# A nanobody on the sheet of a YchJ-like target: changes and their predicted effects

## The surface the binder covers

The target is a YchJ-like middle NTF2-like domain-containing protein from Campylobacterota. The binder, a nanobody, covers a face with a greasy center, where Y11, F14, W42, F57 and L70 cluster. Around it lie charged and polar residues: D33 and H36 on one side, E63 and E72 on strands. Strand residues D87, G88 and L90 form another edge.

Target sequence: MNPEELMRSRYEAFVKEDWNYLAKTSIHQTVEDLSHPTSIEWLKLDVIDVIEDSVEFKAYYRENGKINVLHEKSKFVKIDNIWKYLDGELFNTKIERNESCPCGSGKKFKKCCG

Starting binder sequence: QVQLVESGGGLVQAGGSLRLSCAASGSIANVLRAGWYRQAPGKQRELVAAINSDGTIDYADSVKGRFTLSRDNAKNTVYLQMNSLKPEDTAVYYCNVQSMGQYWGQGTQVTVSS

Predicted structure:
């Protein structure tokens, strides 16, 4: 499993709230630290760039009727020939008005959920 | 990588107050959770206070009414106001930011003398 495949699998684990998988696939995360109640509805994951040990992505979510984007460049490290999540970089990103709506309607963001 | 720098720790007498600050090198506006954990010698790290993406704040029962968590998104900073400190609050306090991953500061020592 390469870093991009791992990152995508970890996104799916967040959607399913599979805290055990997230802890197992990371260097520093534990089930106790990860598990907490949320009202977040994950909408989609866009992988922006993949370079050897890093994956840059945008994860869109709805919370209290409002859509937000989590924009992160995650870094991975190989331990005993297995890739694990290490840390990352966070970006201050806004959803563009003319961007396709993350909800999947096929409409522009400004004409749907924006 | 995201860097979290804690400050404001120190030695204080029981009943006193301290204010911890955590400055992030990246935006924390759209993160899932941000806050403080602590670890006393020989104990597991425990949640102290965290603010969720919907603005709700979780406090450990042992600190409710005494500690106040706040966040300044313009400064990418999370604050913990600690009042009515007790010797049992003695620990290393770690800033934590959660996105799809988790980011930890180096920790700041808080020592409460009787």
């Amino acid at each position: 499993m390469n870093p991009e495949e791992l990152m995508r699998s970890r996104y799916e684990a967040f959607v399913k709230e599979d805290w055990n998988y997230l802890a197992k696939t990371s260097i520093h995360q534990t089930v106790e630290d990860l598990s907490h109640p949320t009202s977040i509805e994950w909408l989609k994951l866009d992988v922006i760039d993949v370079i050897e040990d890093s994956v840059e992505f945008k994860a869109y979510y709805r919370e209290n009727g409002k859509i937000n984007v989590l924009h992160e460049k995650s870094k991975f490290v190989k331990i005993d020939n297995i890739w694990k999540y290490l840390d990352g970089e966070l970006f201050n990103t806004k959803i563009e008005r003319n961007e396709s709506c993350p909800c999947g309607s096929g409409k522009k963001f400004k004409k749907c959920c924006g | 990588q995201v860097q979290l720098v804690e400050s404001g720790g120190g030695l204080v007498q029981a009943g006193g107050s301290l204010r911890l600050s955590c400055a992030a090198s990246g935006s924390i506006a759209n993160v899932l959770r941000a806050g403080w954990y602590r670890q006393a010698p020989g104990k597991q790290r425990e949640l102290v206070a965290a603010i969720n993406s919907d603005g709700t704040i979780d406090y450990a029962d042992s600190v409710k009414g005494r500690f106040t968590l706040s966040r300044d998104n313009a400064k990418n900073t999370v604050y913990l106001q600690m009042n009515s400190l007790k010797p049992e609050d003695t620990a290393v306090y770690y800033c934590n930011v959660q996105s799809m991953g988790q980011y930890w500061g180096q920790g700041t020592q808080v020592t409460v003398s009787s």

Binder numbering simply counts along the chain shown. Each mutant is made from the template, the best design so far, and a change is carried forward only when the template is replaced. Structures and outcomes alike are computed by a model; no assay has measured any of them.

## CDR1 and CDR3 along the strands

Problem: What happens when three CDR1 residues change together, S27G, V31A and R33D?

Solution: Predicted binding is unchanged, and the template stays. In the template, S27 touches the target's N92 and R33 lies against its H36, while V31 has only slight contact. In the mutant, G27 pairs backbone to backbone with the target's L90, but D33 of the binder hardly reaches H36. New backbone bonds to N92 from I28 and A29 may offset what is lost.

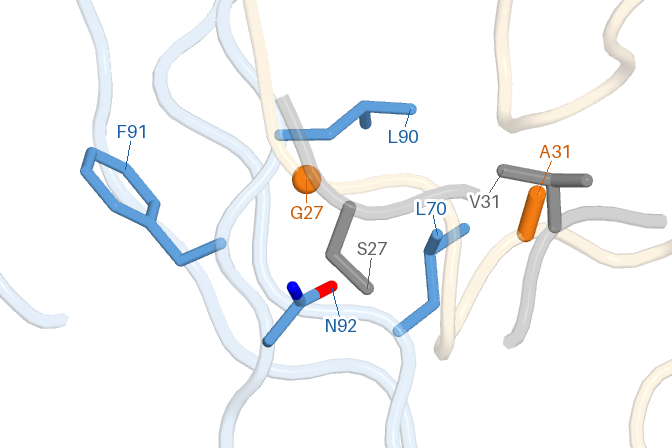
Close-up of S27G and V31A near the target's L70, L90, F91 and N92; the old side chains are gray, the new ones orange and the target's residues blue. Here and below, any dashes link polar atoms that lie close in one sampled model; a bond that most other predictions lack is treated as absent in the text.

Problem: Can the binder take N52T in CDR2 along with Q98M and Y103N in CDR3?

Solution: This mutant is predicted to be severely damaging, so the template stays. Q98 hydrogen-bonds to the target's H36, and Y103 bonds to Y85 while lying over D87, G88 and L90. N52 makes only slight contact. The model finds no reliable placement for the mutant, so there are no new contacts to compare. Losing the aromatic ring at 103 may contribute, but the three changes cannot be separated.

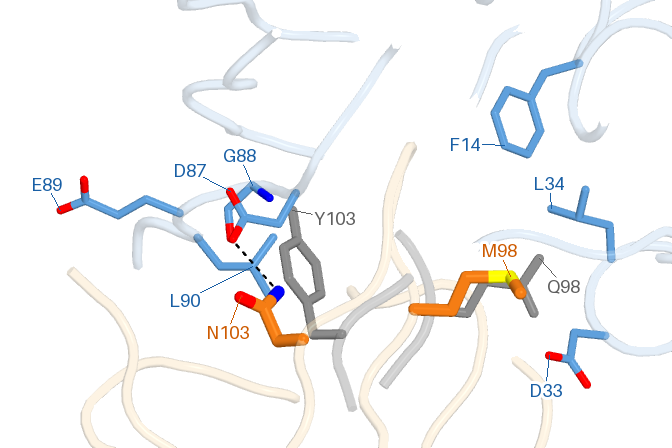
Close-up of Y103N and Q98M with the target's F14, D33, L34, D87, G88, E89 and L90.

Problem: How does the template respond to S53G in CDR2 with G101I and Y103H in CDR3?

Solution: The trio is predicted to be tolerated, with no change in binding and no new template. The bond from S53's side chain to the target's E63 gives way to one from G53's backbone. I101 gains contact with Q29 and Y85, whereas H103 loses the bond to Y85 and most of its contact with D87, G88 and L90. The added greasy surface at 101 may compensate for the weaker contact at 103.

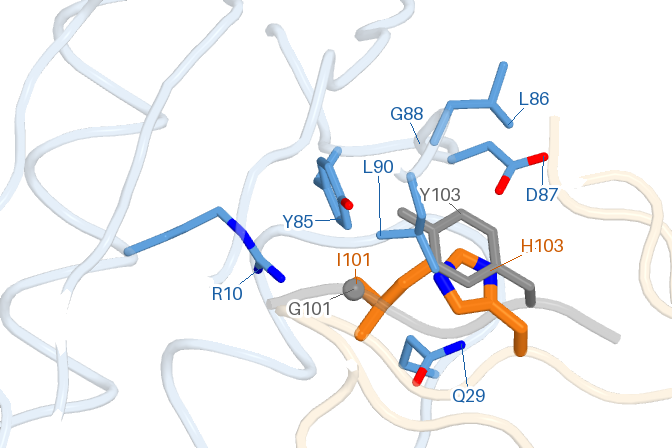
Close-up of Y103H and G101I with the target's R10, Q29, Y85, L86, D87, G88 and L90.

## CDR2 and CDR1 beside E63

Problem: What does S53A do on its own, in the middle of CDR2?

Solution: Predicted binding is reduced, and the template is kept. S53's hydroxyl bonds to the target's E63; A53 cannot replace that bond and makes no lasting contact. The binder also shifts, losing S27's contact with N92, N30's backbone bond to Y61 and R33's contact with H36. The lost polar partner for E63 is a likely reason.

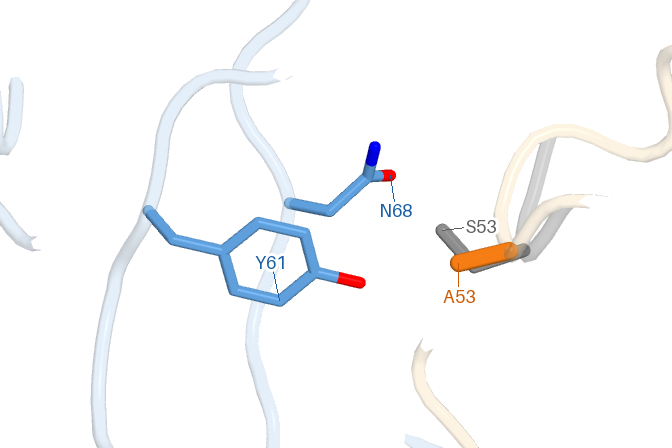
Close-up of S53A, the old binder laid onto the new pose, with the target's Y61 and N68.

Problem: Does V31 in CDR1 need its full side chain, or will V31A do?

Solution: The change is predicted to be tolerated, leaving binding unchanged and the template as it was. V31 only grazes the target's L70 and L90, and A31 still grazes L90. V2's contact with L90 and N30's backbone bond to Y61 disappear as well. With so little contact at 31 to begin with, trimming it probably costs little.

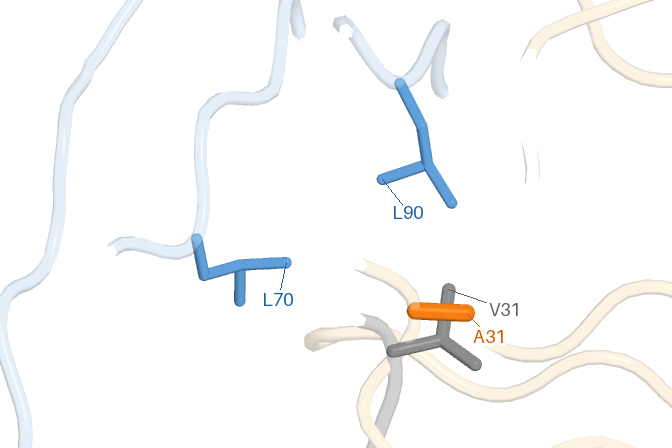
Close-up of V31A with the target's L70 and L90.

Problem: Could S27R, R33Q and N52S together make better use of the target's acidic residues?

Solution: A predicted loss follows, and the template stays. R27 does form a salt bridge with the target's E63, and Q33 swaps contact with H36 for a hydrogen bond to D33. Position 52 barely touches H36 either way. But the binder shifts, and R45 loses its salt bridge with D33 while L32 leaves W42. The new polar contacts may not repay those losses; no single change can be blamed.

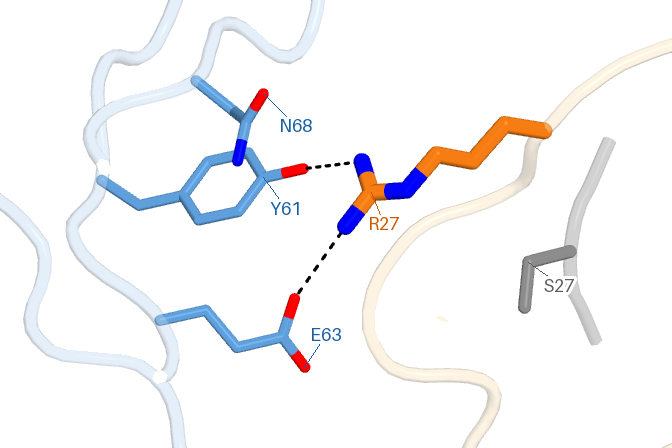
Close-up of S27R, the old binder laid onto the new pose, with the target's Y61, E63 and N68.

## CDR3 between the greasy center and H36

Problem: What comes of D54S in CDR2 combined with Q98L and M100W in CDR3?

Solution: Predicted binding is unchanged, so nothing is carried forward. D54 sits close to the target's E63, like charge beside like; S54 bonds to N64 instead. L98 gives up the bond to H36. M100 fills the greasy center, and W100 still covers Y11, F14, F57 and L70 but leaves W42. R45's salt bridge with D33 is also lost. Relief at E63 may be balanced by losses elsewhere.

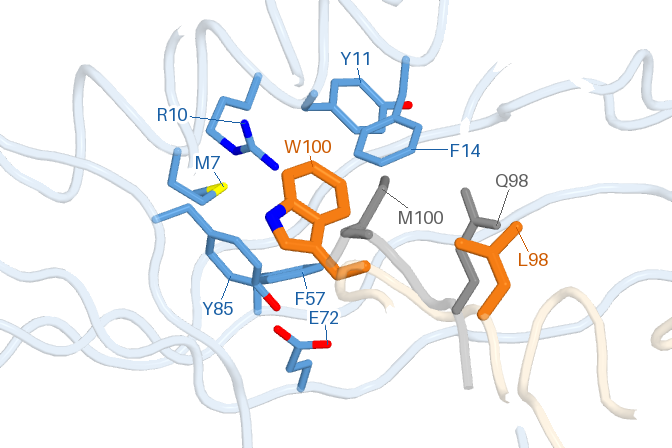
Close-up of M100W and Q98L with the target's M7, R10, Y11, F14, F57, E72 and Y85.

Problem: Near the end of CDR3, how much depends on Q102 when it becomes Q102A?

Solution: Very little, it seems: the change is predicted to be tolerated, and the template stays. Q102 rests on the target's Q29 and bonds to the backbone of D33. A102 only brushes both residues. This hydrogen bond therefore appears dispensable in the model.

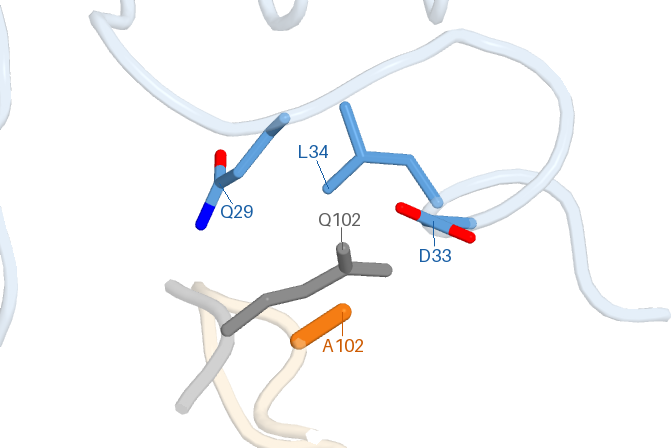
Close-up of Q102A with the target's Q29, D33 and L34.

Problem: Is Q98H a fair exchange, one polar side chain for another?

Solution: No, predicted binding is reduced, and the template keeps Q98. The glutamine bonds to the target's H36, while H98 makes only slight contact with F14, D33, L34 and H36. Being polar is evidently not enough; the likely cost is the lost hydrogen bond.

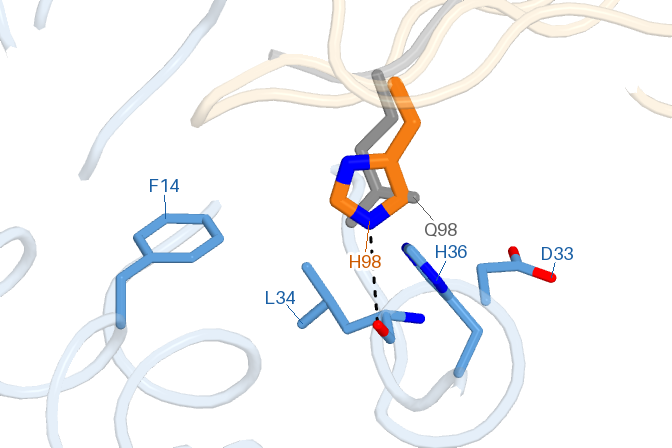
Close-up of Q98H with the target's F14, D33, L34 and H36.

## CDR1 and CDR2 over the central strands

Problem: Will N30F, an aromatic ring in CDR1, profit from the greasy center?

Solution: Predicted binding is unchanged, and the template remains. F30 reaches the target's F14 and W42, replacing N30's backbone bond to Y61. Yet the binder shifts, L32 loses W42, and R45 loses its salt bridge with D33. The new aromatic contact may simply pay for those losses.

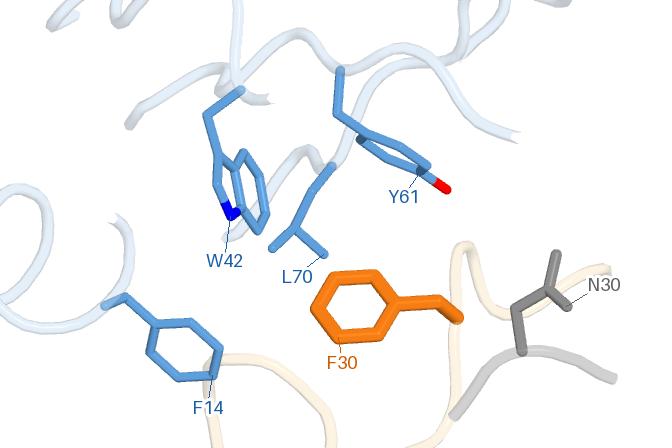
Close-up of N30F, the old binder laid onto the new pose, with the target's F14, W42, Y61 and L70.

Problem: What does D54S do in CDR2 when it is the only change?

Solution: It is predicted to be advantageous, and D54S is carried into a new template. Removing the negative charge beside the target's E63 probably eases repulsion. S54 touches E63 and bonds to N64, N52 now bonds to E63, and S53 adds a bond to Y61. The earlier trio containing D54S showed no gain, so Q98L and M100W together may have offset it.

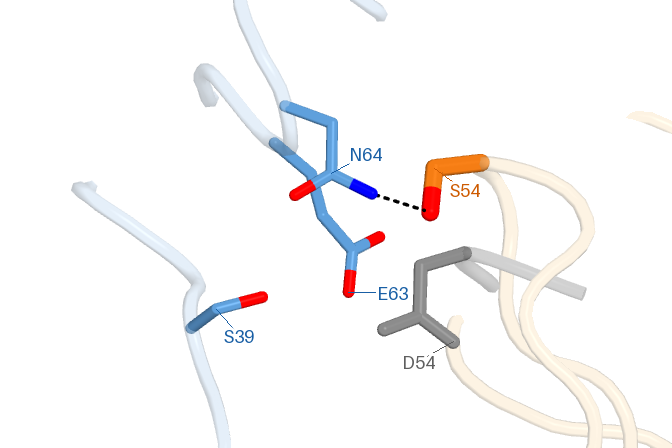
Close-up of D54S with the target's S39, E63 and N64.

Problem: On this template, what follows from N52T and S53A in CDR2 with Y103F in CDR3?

Solution: Predicted binding is improved, and all three changes enter the template. T52 keeps N52's bond to the target's E63. A53 loses the side-chain bonds to Y61 and E63 but gains a backbone bond to K66 and contact with N68. F103 gives up the bonds to Y85 and G88, yet its ring stays on D87 and G88. S54's backbone now bonds to E63. The gain belongs to the trio, not to any one member.

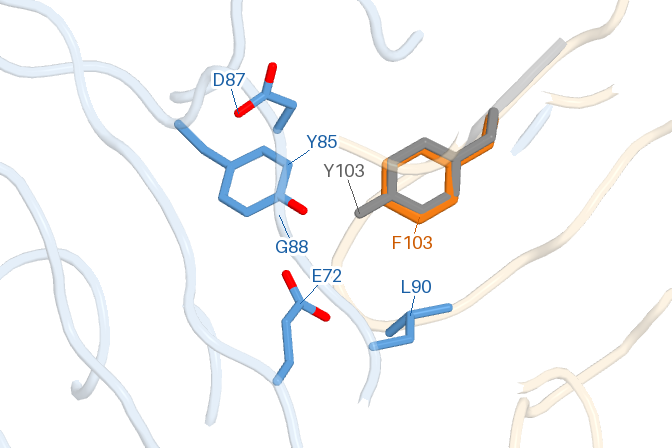
Close-up of Y103F with the target's E72, Y85, D87, G88 and L90.

## The greasy center and its rim

Problem: What if M100, at the heart of CDR3, becomes charged through M100R?

Solution: The change is predicted to be severely damaging, and the template stays. M100 nestles among the target's Y11, F14, W42, F57 and L70, with backbone bonds to R10, Q29 and E72. The model finds no dependable placement for R100. A positive charge is probably a poor match for this greasy pocket.

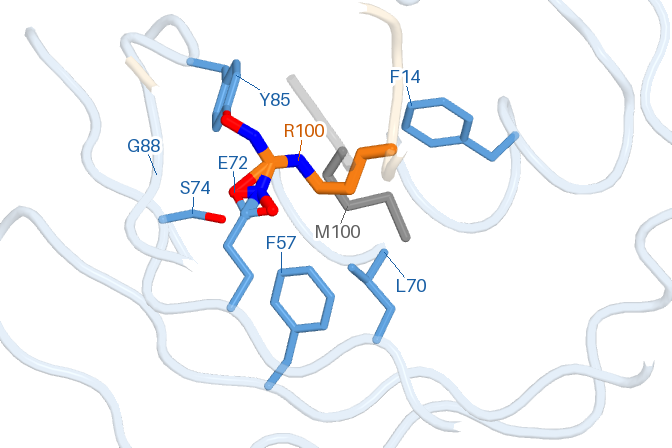
Close-up of M100R with the target's F14, F57, L70, E72, S74, Y85 and G88.

Problem: Are L32I and R33K in CDR1, with A53V in CDR2, mild enough to pass?

Solution: They bring a predicted loss, and the template is kept. I32 still covers the target's I40 and W42, trading Y61 for L70. V53 loses the backbone bond to K66 but adds contact with Y61, while K33 barely meets H36. Weaker contact at H36 may matter, though the combination hides each change's share.

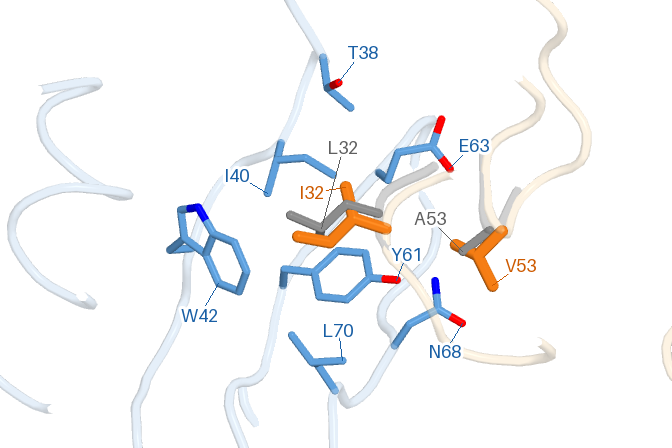
Close-up of L32I and A53V with the target's T38, I40, W42, Y61, E63, N68 and L70.

Problem: Can S27G, T52V and G101R together add useful contacts?

Solution: Predicted binding is reduced, so the template stays. R101 gains a salt bridge with the target's D87, and G27 pairs with L90. Against that, V52 cannot keep T52's bond to E63, R45 loses its salt bridge with D33, and R33 leaves H36. These polar losses may outweigh the gains, but the changes are not isolated.

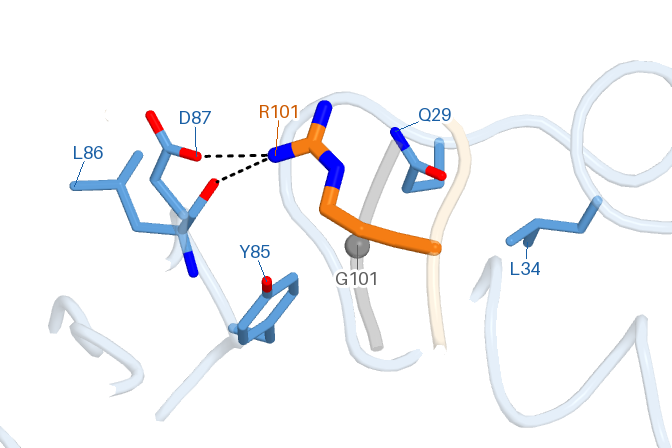
Close-up of G101R with the target's Q29, L34, Y85, L86 and D87.

Problem: How much side chain does position 32 need, if L32A strips it back?

Solution: Far more than alanine offers: a large predicted loss, with the template unchanged. L32 covers the target's I40, W42 and Y61, while A32 only grazes I40 and Y61. The lost greasy surface is the probable cause.

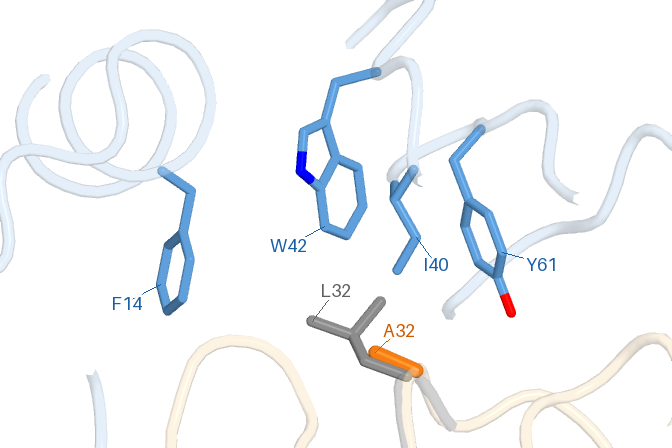
Close-up of L32A with the target's F14, I40, W42 and Y61.

Problem: Does L32Y, larger and aromatic, serve better at the same place?

Solution: Predicted binding is reduced, and L32 stays in the template. Y32 keeps I40, W42 and Y61 of the target and even adds F14, so the contacts do not explain the loss.

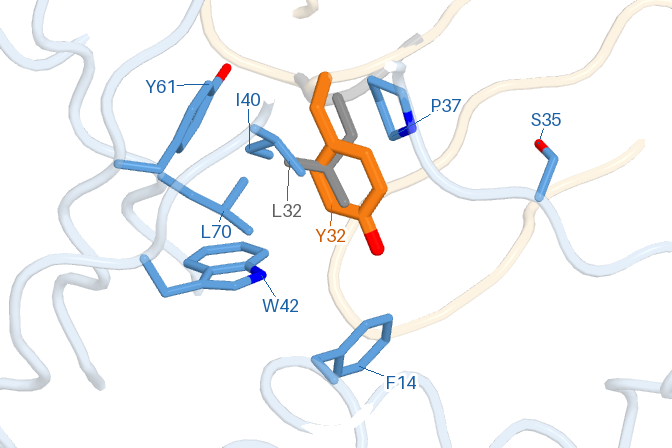
Close-up of L32Y with the target's F14, S35, P37, I40, W42, Y61 and L70.

The best design is thus the template carrying N52T, S53A, D54S and Y103F, a large predicted gain over the start.

Final binder sequence: QVQLVESGGGLVQAGGSLRLSCAASGSIANVLRAGWYRQAPGKQRELVAAITASGTIDYADSVKGRFTLSRDNAKNTVYLQMNSLKPEDTAVYYCNVQSMGQFWGQGTQVTVSS

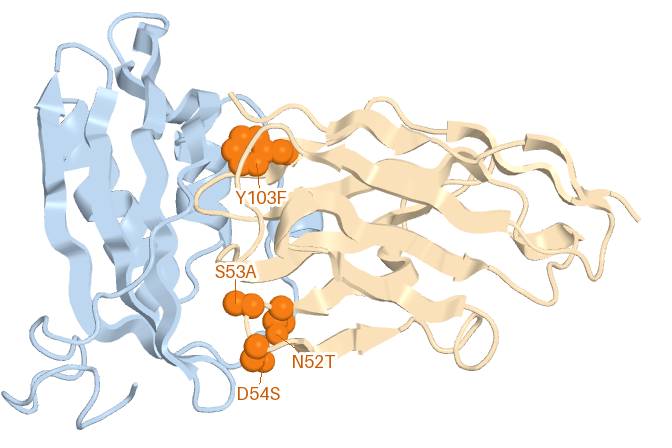
The whole final complex, target pale blue and binder pale orange, with the side chains that differ from the start as orange spheres.

## What this target wants from a binder

The predictions favor a greasy anchor at the center. Position 100 suits methionine; tryptophan is tolerated in company, but arginine is not. Position 32 suits leucine: alanine is too small, tyrosine also loses, and isoleucine was tried only in a losing trio.

Beside the target's E63, they favor small, uncharged hydrogen-bonding side chains, as with S54 and T52, and avoiding D54's negative charge. Position 53 depends on context: alanine loses alone in the starting design but belongs to a later winning trio.

Q98, facing H36, is favored over histidine. At 103 an aromatic ring seems wise, with phenylalanine in the best design, though no change there was tested alone. R45 pairs with D33 and was never varied, so its worth is untested. Positions 31 and 102 tolerate alanine, and 30 tolerates phenylalanine, leaving room for other aims. A new contact, even a salt bridge, is no guarantee of a gain if the binder loses others.